# Tuning an antibody against a J domain-containing protein

The target is a J domain-containing protein from an Aquificota bacterium, possibly just one domain of it. The binding site is a mostly helical surface that includes a short loop and mixes positively charged side chains with aromatic and aliphatic ones.

Target sequence: MKYSEFIEAVELLGVPPGTSLEGVKEVYRRRVKEGNYRDLAELNRAYRLVVEFCSHYPFGFSKEEFYKAFPEEAVRDGFYNHPLWEGG

Starting antibody Fv: VH: QVQLVQSGAEVKKPGASVKVSCKASGYTFLDFPMHWVRQAPGQGLEYMGWIFPEDGDTNYAQKFQGRVTMTRDTSISTVYMEVRRLRSDDTAVYYCATFDDYGMVWGQGTLVTVSS VL: DIVMTQSPSSLSASVGDRVTITCRASQNIGNSLHWYQHEPGKAPKLLIYAADKLAGGVTSRFSGSGSGTDFTLTISTLQPEDFATYYCLQVHSTPLTFGGGTKVDIK

Backbone model:
Amino acid sequence: MKYSEFIEAVELLGVPPGTSLEGVKEVYRRRVKEGNYRDLAELNRAYRLVVEFCSHYPFGFSKEEFYKAFPEEAVRDGFYNHPLWEGG
Amino acid sequence: QVQLVQSGAEVKKPGASVKVSCKASGYTFLDFPMHWVRQAPGQGLEYMGWIFPEDGDTNYAQKFQGRVTMTRDTSISTVYMEVRRLRSDDTAVYYCATFDDYGMVWGQGTLVTVSS
Amino acid sequence: DIVMTQSPSSLSASVGDRVTITCRASQNIGNSLHWYQHEPGKAPKLLIYAADKLAGGVTSRFSGSGSGTDFTLTISTLQPEDFATYYCLQVHSTPLTFGGGTKVDIK
């Protein structure tokens, strides 16, 4: 897949930066269920291209990446590990 | 590769019900709707509706509302389409279909014959 | 609903012949047209997708052309294994619709 095809797919599907794979699937499901597309084959191709990108994405499995995925965990861990927690 | 395998041909009497199965493989079954269509002899394709396997949500064409039920069993990647109160004009080949990387993949079709 | 008019409904041809099958859509469907080969008792086999793209593993004897409303499937050199019924299918919008099919018999 070329970048130009990928970015067109992202724009067609209507997924903003920061959208998770589950968010991509939800947008797709909603659009199919509502008939919100100009061409169904076009929508399906866009969805497959975005999912293909996600399937090839190399994860770093870093703490930063983990907290991007689970921001509630960052809040909870920050509460327990916050410098004020140490009394200082 | 995407493959859809349907249950075998059926002969039914008017008033009975028929349940056709469609077993899917070679793709992420939960992520795409399964469509059902039928084609009566000498006629065009009639769209029956779709089922989303992930949550079981369905959409039925108006003609079939109240007579058709689509269900799925996610543990065996299978969808079912049932037509109740069969009439002779329900005689048709019934197809399941879904999209793959290149377009639509269709099952082989299931002939349902309704005769007295 | 998009009506797909496929012709001819049947034809007879000899091995080696060039065979042409047509489909016409009742409205513009872009290139959202597939061609299938179907033998009774088997799953339909995708030959051409997006009007003119050859599906993986399909012999180059098959080709598709057209866009908008008029589409053509061509078999350049008919072989004995091409005995089948051929269908066009629009995948532009629901309800999805087939052409009526073309049964190809060898003389």
């Amino acid at each position: 897949m070329k970048y130009s095809e990928f970015i067109e797919a992202v724009e067609l599907l209507g997924v903003p930066p920061g959208t998770s794979l589950e968010g991509v699937k939800e947008v797709y499901r909603r659009r199919v269920k509502e008939g919100n597309y100009r061409d169904l084959a076009e929508l399906n191709r866009a969805y497959r291209l975005v999912v293909e990108f996600c399937s090839h994405y190399p994860f770093g499995f870093s703490k930063e990446e983990f907290y991007k995925a689970f921001p509630e965990e960052a809040v909870r861990d920050g509460f327990y590990n916050h410098p004020l927690w140490e009394g200082g | 590769q995407v493959q859809l395998v349907q249950s075998g041909a059926e002969v039914k009497k008017p008033g009975a019900s028929v349940k056709v199965s469609c077993k899917a493989s070679g793709y992420t079954f939960l992520d795409f709707p399964m469509h059902w269509v039928r084609q009566a002899p000498g006629q065009g394709l009639e769209y029956m509706g779709w089922i989303f396997p992930e949550d079981g949500d369905t959409n039925y064409a108006q003609k079939f509302q109240g007579r058709v039920t689509m269900t799925r069993d996610t543990s065996i990647s299978t969808v079912y389409m049932e037509v109740r109160r069969l009439r002779s004009d329900d005689t048709a080949v019934y197809y399941c279909a879904t999209f793959d990387d290149y377009g639509m993949v269709w099952g082989q079709g299931t002939l349902v014959t309704v005769s007295s | 609903d998009i009506v797909m008019t496929q012709s001819p409904s049947s034809l007879s041809a000899s091995v080696g012949d060039r065979v042409t099958i047509t489909c016409r859509a009742s409205q513009n469907i872009g290139n959202s047209l597939h061609w299938y080969q179907h033998e009774p008792g088997k799953a339909p086999k995708l030959l051409i997708y997006a009007a003119d793209k050859l599906a993986g593993g399909v012999t180059s004897r098959f080709s598709g052309s057209g866009s908008g409303t008029d589409f053509t499937l061509t078999i350049s050199t008919l072989q004995p294994e091409d005995f089948a019924t051929y269908y066009c299918l629009q995948v532009h919008s629901t309800p999805l619709t087939f052409g009526g099919g073309t049964k190809v018999d060898i003389k």

Residues are numbered sequentially along each chain. Antibody residues are marked VH or VL, and unmarked ones are the target's. All structures and binding effects here are computed estimates that experiments would have to confirm. Each mutant is built on and compared with the working design, the best so far.

## 1. What does VH F32E do?

VH Phe32, in CDR-H1, packs against Tyr28, Tyr47 and Arg48. Predicted binding is about the same with glutamate. It keeps the Tyr47 contact and forms a salt bridge with Arg48, which may offset the lost packing.

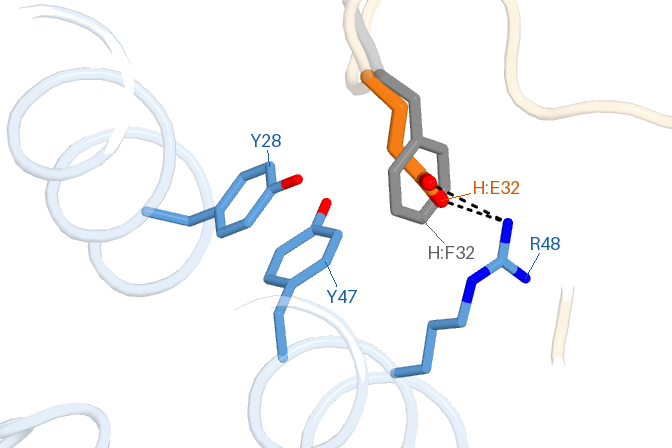
VH F32E beside Tyr28, Tyr47 and Arg48, with the old side chain gray, the new one orange and target residues blue. In every panel, a dashed line is a polar contact in that particular model; only those that persist from model to model count as bonds in the text.

## 2. How does VL S32M/S93K fare?

VL Ser32, in CDR-L1, hydrogen-bonds to Asp39, while VL Ser93, in CDR-L3, only grazes Leu40. The mutant is predicted to bind worse and has no reliable pose. Methionine cannot replace the serine hydroxyl, though either substitution could be responsible.

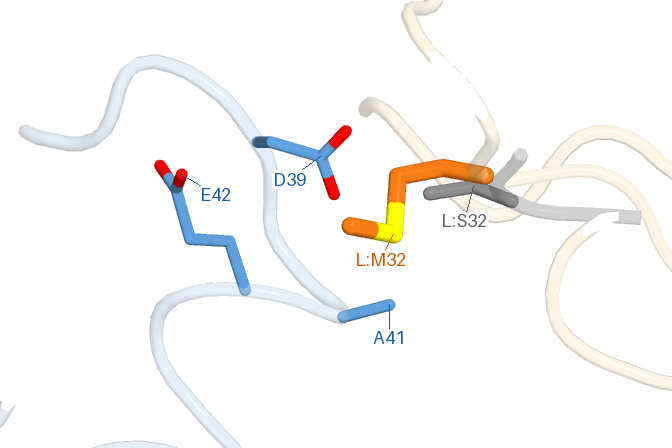
VL S32M with Asp39, Ala41 and Glu42.

## 3. What happens with VH D101K?

VH Asp101, in CDR-H3, forms a salt bridge with Arg48. Reversing its charge leaves predicted binding essentially unchanged. The lysine hardly reaches Arg48, so that bridge seems dispensable.

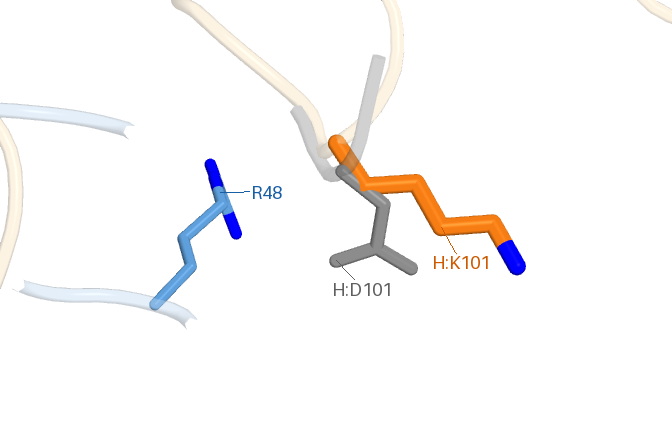
VH D101K with Arg48.

## 4. What about VH F32L?

Leucine replaces the ring that lies against Tyr28, Tyr47 and Arg48. The mutant is predicted to bind about as well. VH Leu32 packs only on Tyr28, and VH Phe52 loses its own packing there. The contacts do not explain why this costs so little.

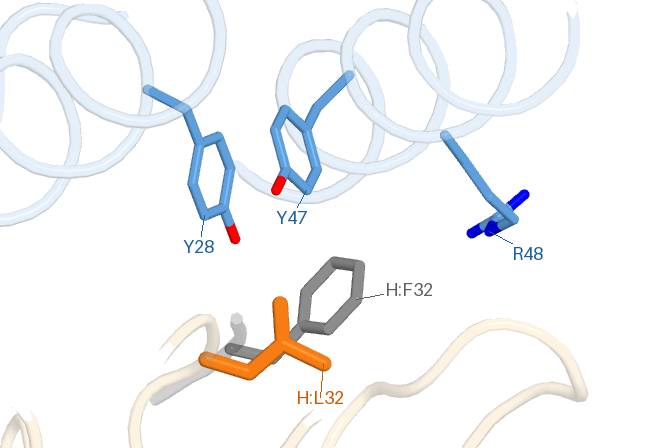
VH F32L with Tyr28, Tyr47 and Arg48.

## 5. What does VH F32S/F99I do?

Two rings go: VH Phe32, against Tyr28, Tyr47 and Arg48, and VH Phe99, whose backbone hydrogen-bonds to Arg48. This pair is predicted to bind worse. No dependable pose emerges, and lost packing surface at either position is a possible cause.

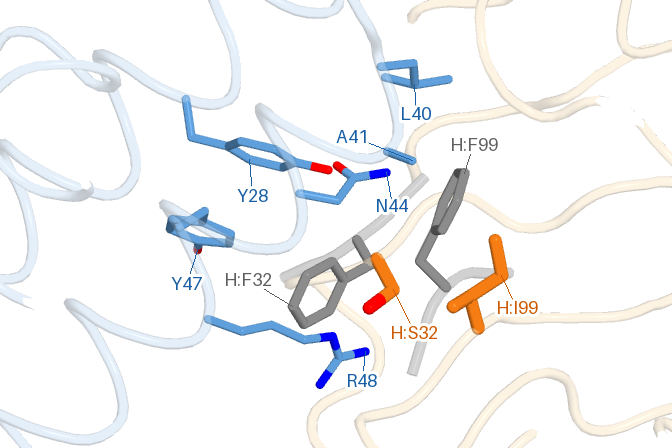
VH F32S/F99I laid onto the working design's pose, near Tyr28, Leu40, Asn44, Tyr47 and Arg48.

## 6. How does VL S32Y fare?

Tyrosine replaces the serine that bonds to Asp39. The mutant is predicted to bind worse, with an uncertain pose. Tyrosine has a hydroxyl too, but probably holds it too far out, on too bulky a side chain.

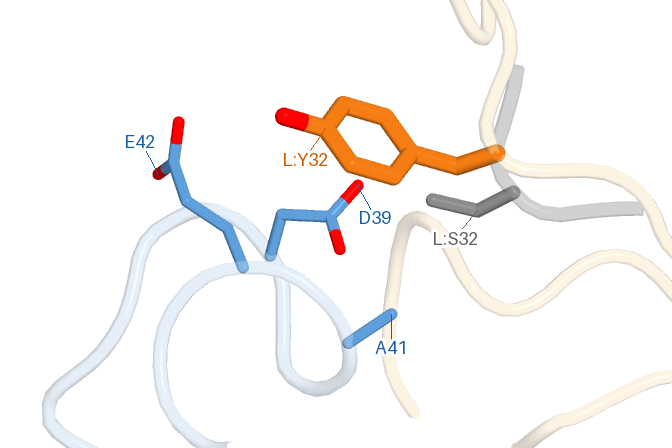
VL S32Y laid onto the working design's pose, with Asp39, Ala41 and Glu42.

## 7. What happens with VH F32K/P33L?

VH Phe32 contacts Tyr28, Tyr47 and Arg48, and its neighbor VH Pro33 brushes Tyr28 and Val32. Together the substitutions are predicted to bind far worse, and the model finds no convincing pose. Lysine may repel Arg48, or leucine may reshape CDR-H1.

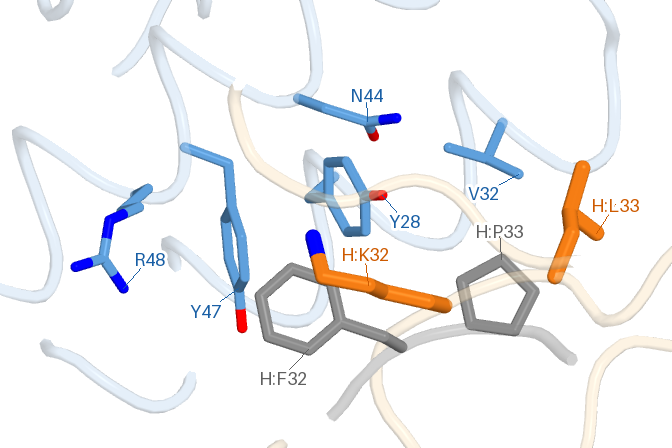
VH F32K/P33L with Tyr28, Val32, Tyr47 and Arg48.

## 8. What about VH F32L/F52L?

VH Phe52, in CDR-H2, packs on Tyr28, Arg29, Val32 and Lys33, sharing Tyr28 with VH Phe32. With both changed to leucine, the antibody is predicted to bind worse and lacks a trustworthy pose. VH F32L alone was neutral, so the cause is either VH F52L or the combination.

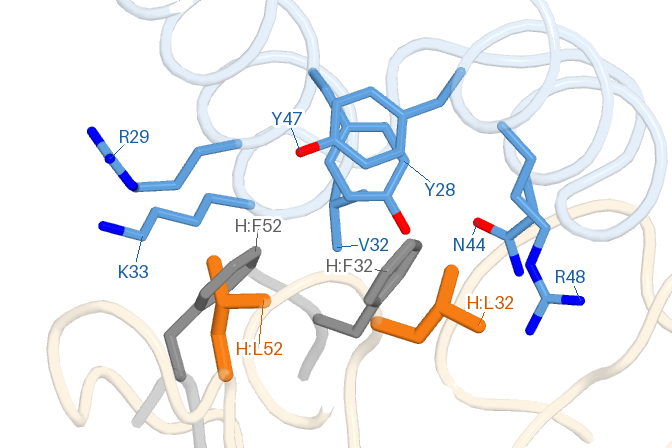
VH F32L/F52L with Tyr28, Arg29, Val32, Lys33, Tyr47 and Arg48.

## 9. What does VH D100E/VL S32V do?

VH Asp100 lightly touches Arg48, and VL Ser32 bonds to Asp39. The mutant is predicted to bind worse, its pose unresolved. Valine cannot supply that hydrogen bond, although the longer glutamate may also contribute.

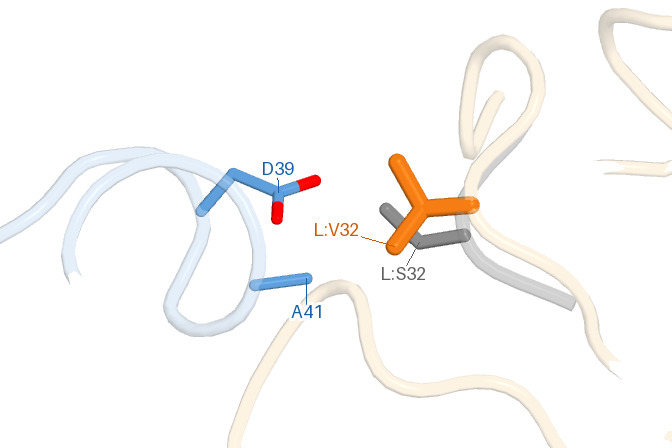
VL S32V laid onto the working design's pose, with Asp39 and Ala41.

## 10. How does VH F52L fare alone?

Only the ring against Tyr28, Arg29, Val32 and Lys33 changes. This mutant is predicted to bind better and becomes the working design.

VH Leu52 still packs on Arg29 and Lys33. VH Asp31 trades its Lys25 salt bridge for a hydrogen bond and packing with Tyr47, VH Phe32 gains Asn44, and VL Ser32 loses its Asp39 bond. The smaller side chain may let the antibody settle differently. Mutant 8's setback therefore appears to come from removing both rings together.

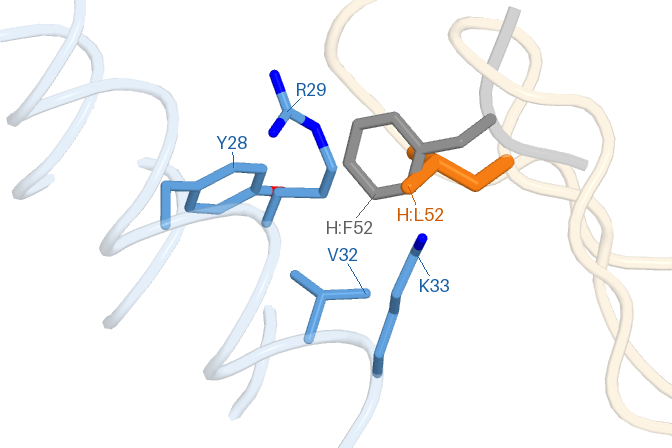
VH F52L with Tyr28, Arg29, Val32 and Lys33.

## 11. What happens with VH G103S?

VH Gly103, in CDR-H3, just brushes Ala41. With serine, the design is predicted to bind worse. The new residue makes no lasting target contact. Elsewhere, VH Asp101 gains a salt bridge with Arg45, while VH Leu52 loses its packing on Lys33, among other shifts. Glycine may allow a loop shape that serine disfavors.

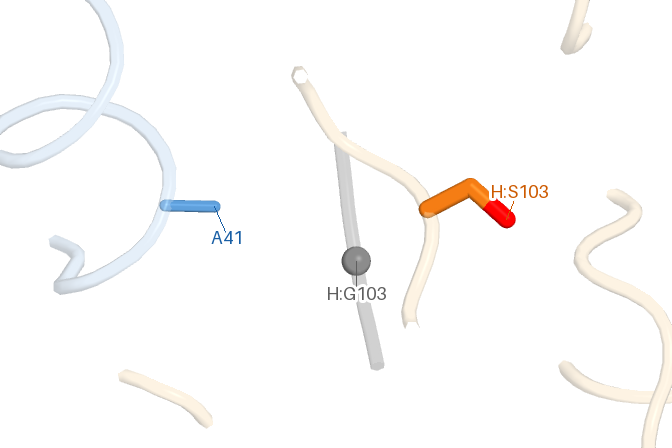
VH G103S with Ala41.

## 12. What about VH L52Y/VL N31D?

VH Leu52 packs on Arg29 and Lys33, while VL Asn31 has no stable target contact. The pair is predicted to bind worse, even though the tyrosine keeps both contacts and the aspartate forms a salt bridge with Arg38. The contacts do not explain this, but a ring at VH 52 may undo leucine's advantage.

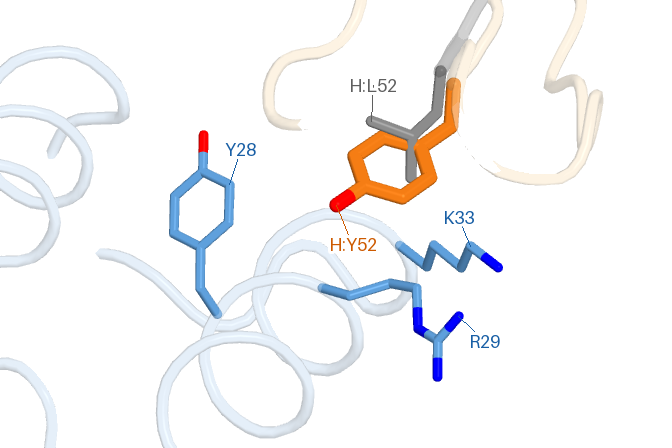
VH L52Y with Tyr28, Arg29 and Lys33.

## 13. What does VH D101N/VL T94S do?

VH Asp101 now packs on Arg45 and forms a salt bridge with Arg48, and VL Thr94 grazes Tyr37. The mutant is predicted to bind better, so both substitutions join the working design.

Both new residues touch the target only lightly. However, VL Ser32 regains its Asp39 bond, VL Val91 makes a backbone-to-backbone bond with Leu40, and VL His92 bonds to the Arg38 backbone. Better seating of VL may explain the gain, though neither substitution can be credited alone.

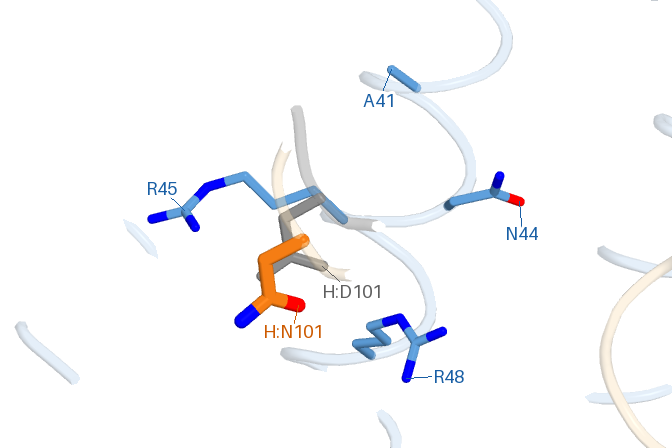
VH D101N with Ala41, Asn44, Arg45 and Arg48.

## 14. How does VH P33D/VL H92Y fare?

VH Pro33 skims Tyr28 and Val32, while VL His92 packs on Arg38 and bonds to its backbone. This combination is predicted to bind better and is carried forward.

VH Asp33 hydrogen-bonds to Tyr28, and VL Tyr92 both packs on and bonds to Arg38. VH Asp31 recovers its Lys25 salt bridge, while VH Phe32 leaves Tyr28. Aspartate suits a tyrosine hydroxyl, and an aromatic ring suits arginine, so either could help.

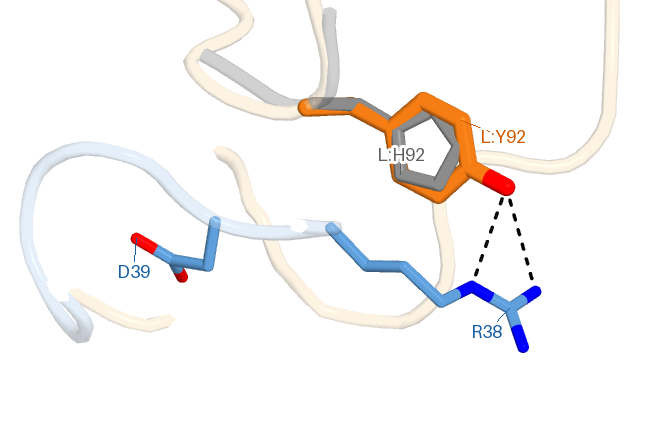
VL H92Y with Arg38 and Asp39.

## 15. What happens with VL S32T?

VL Ser32 now hydrogen-bonds to both Asp39 and the Arg38 backbone, and packs on Asp39. Threonine adds just one methyl group, yet the mutant is predicted to bind far worse, with no reliable pose. The space here is probably very tight.

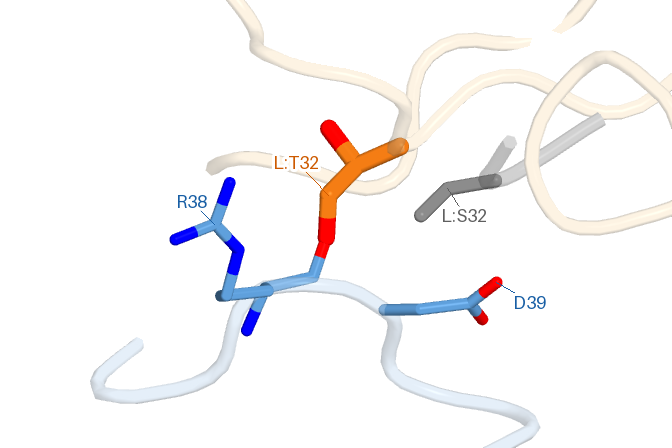
VL S32T with Arg38 and Asp39.

## 16. What about VL S32H?

Histidine replaces the same serine against Arg38 and Asp39. It too is predicted to bind far worse, and its placement is uncertain. The ring can form hydrogen bonds but likely does not fit.

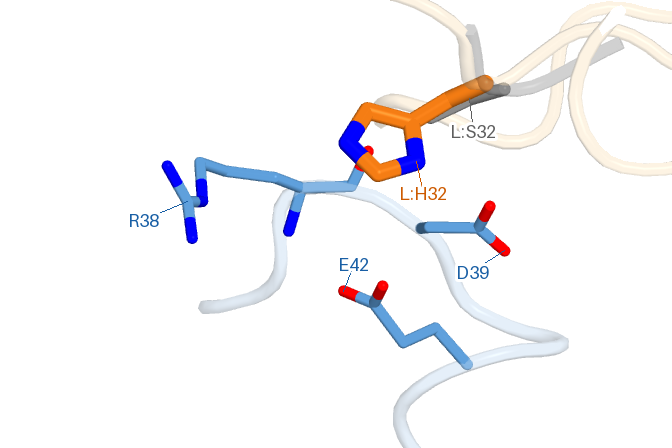
VL S32H with Arg38, Asp39 and Glu42.

## 17. What does VH D100E/VL S32T do?

VH Asp100 brushes Asn44 and Arg48, while VL Ser32 holds Arg38 and Asp39. The mutant is predicted to bind far worse. The glutamate only grazes Arg48. The threonine keeps the Arg38 backbone bond but not the Asp39 bond, and VL Tyr92 loses its bond to Arg38. Given mutant 15, threonine is the likely cause.

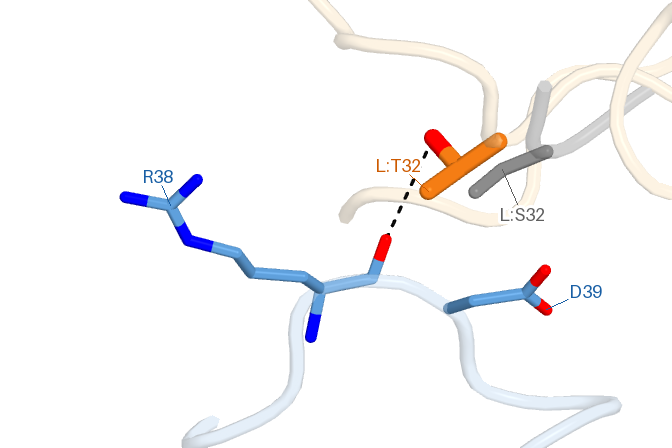
VL S32T with Arg38 and Asp39.

## 18. How does VH E54D/VL S32T fare?

VH Glu54 packs on Arg29, and VL Ser32 bonds to Arg38 and Asp39. This pair is predicted to bind far worse, without a dependable pose. Threonine alone had a similar effect, so little can be said about shortening VH Glu54.

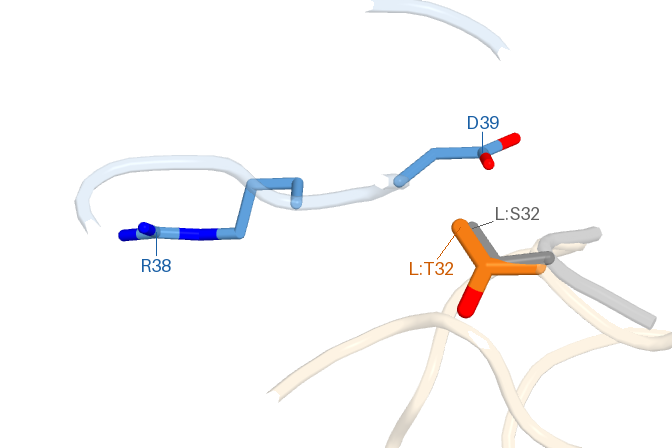
VL S32T with Arg38 and Asp39.

## What this target wants

The best design is mutant 14, carrying VH P33D/F52L/D101N and VL H92Y/T94S. It is predicted to bind far better than the starting antibody, with a confidently modelled interface.

Final sequence: VH: QVQLVQSGAEVKKPGASVKVSCKASGYTFLDFDMHWVRQAPGQGLEYMGWILPEDGDTNYAQKFQGRVTMTRDTSISTVYMEVRRLRSDDTAVYYCATFDNYGMVWGQGTLVTVSS VL: DIVMTQSPSSLSASVGDRVTITCRASQNIGNSLHWYQHEPGKAPKLLIYAADKLAGGVTSRFSGSGSGTDFTLTISTLQPEDFATYYCLQVYSSPLTFGGGTKVDIK

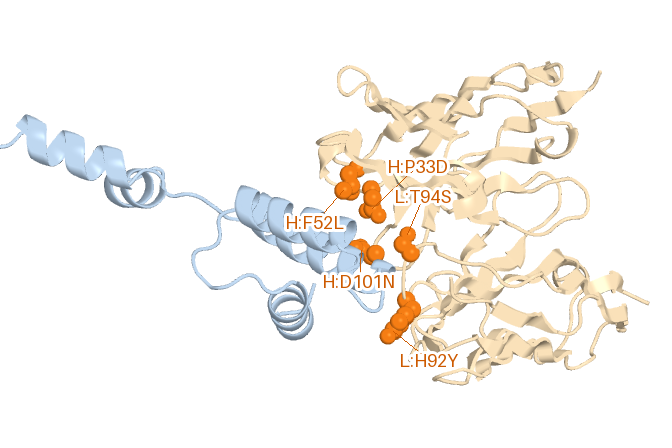
The final complex, with the target pale blue, the antibody pale orange and side chains that differ from the start as orange spheres.

At the target's loop, the predictions favor a tiny hydrogen-bonding side chain at VL 32. Every mutant replacing that serine fared worse. Nearby, VL Tyr92 lies against Arg38, while the backbones of VL Val91 and VL Ser94 bond to Leu40 and Tyr37.

On the helices, the favored design pairs acids with lysines: VH Asp31 with Lys25, and VH Asp55 and Asp57 with Lys33, though these acids were never varied. VH Asp33 bonds to Tyr28. Hydrophobic packing comes from VH Trp50 and Leu52 on Val32 and Lys33, VH Phe32 on Tyr47 and Arg48, and VH Phe99 on Leu40, Ala41 and Asn44.

The predictions prefer leucine to phenylalanine at VH 52, provided VH Phe32 stays, and glycine to serine at VH 103. They need no acid at VH 101, and an added salt bridge does not guarantee a gain. Above all, they argue against enlarging VL Ser32.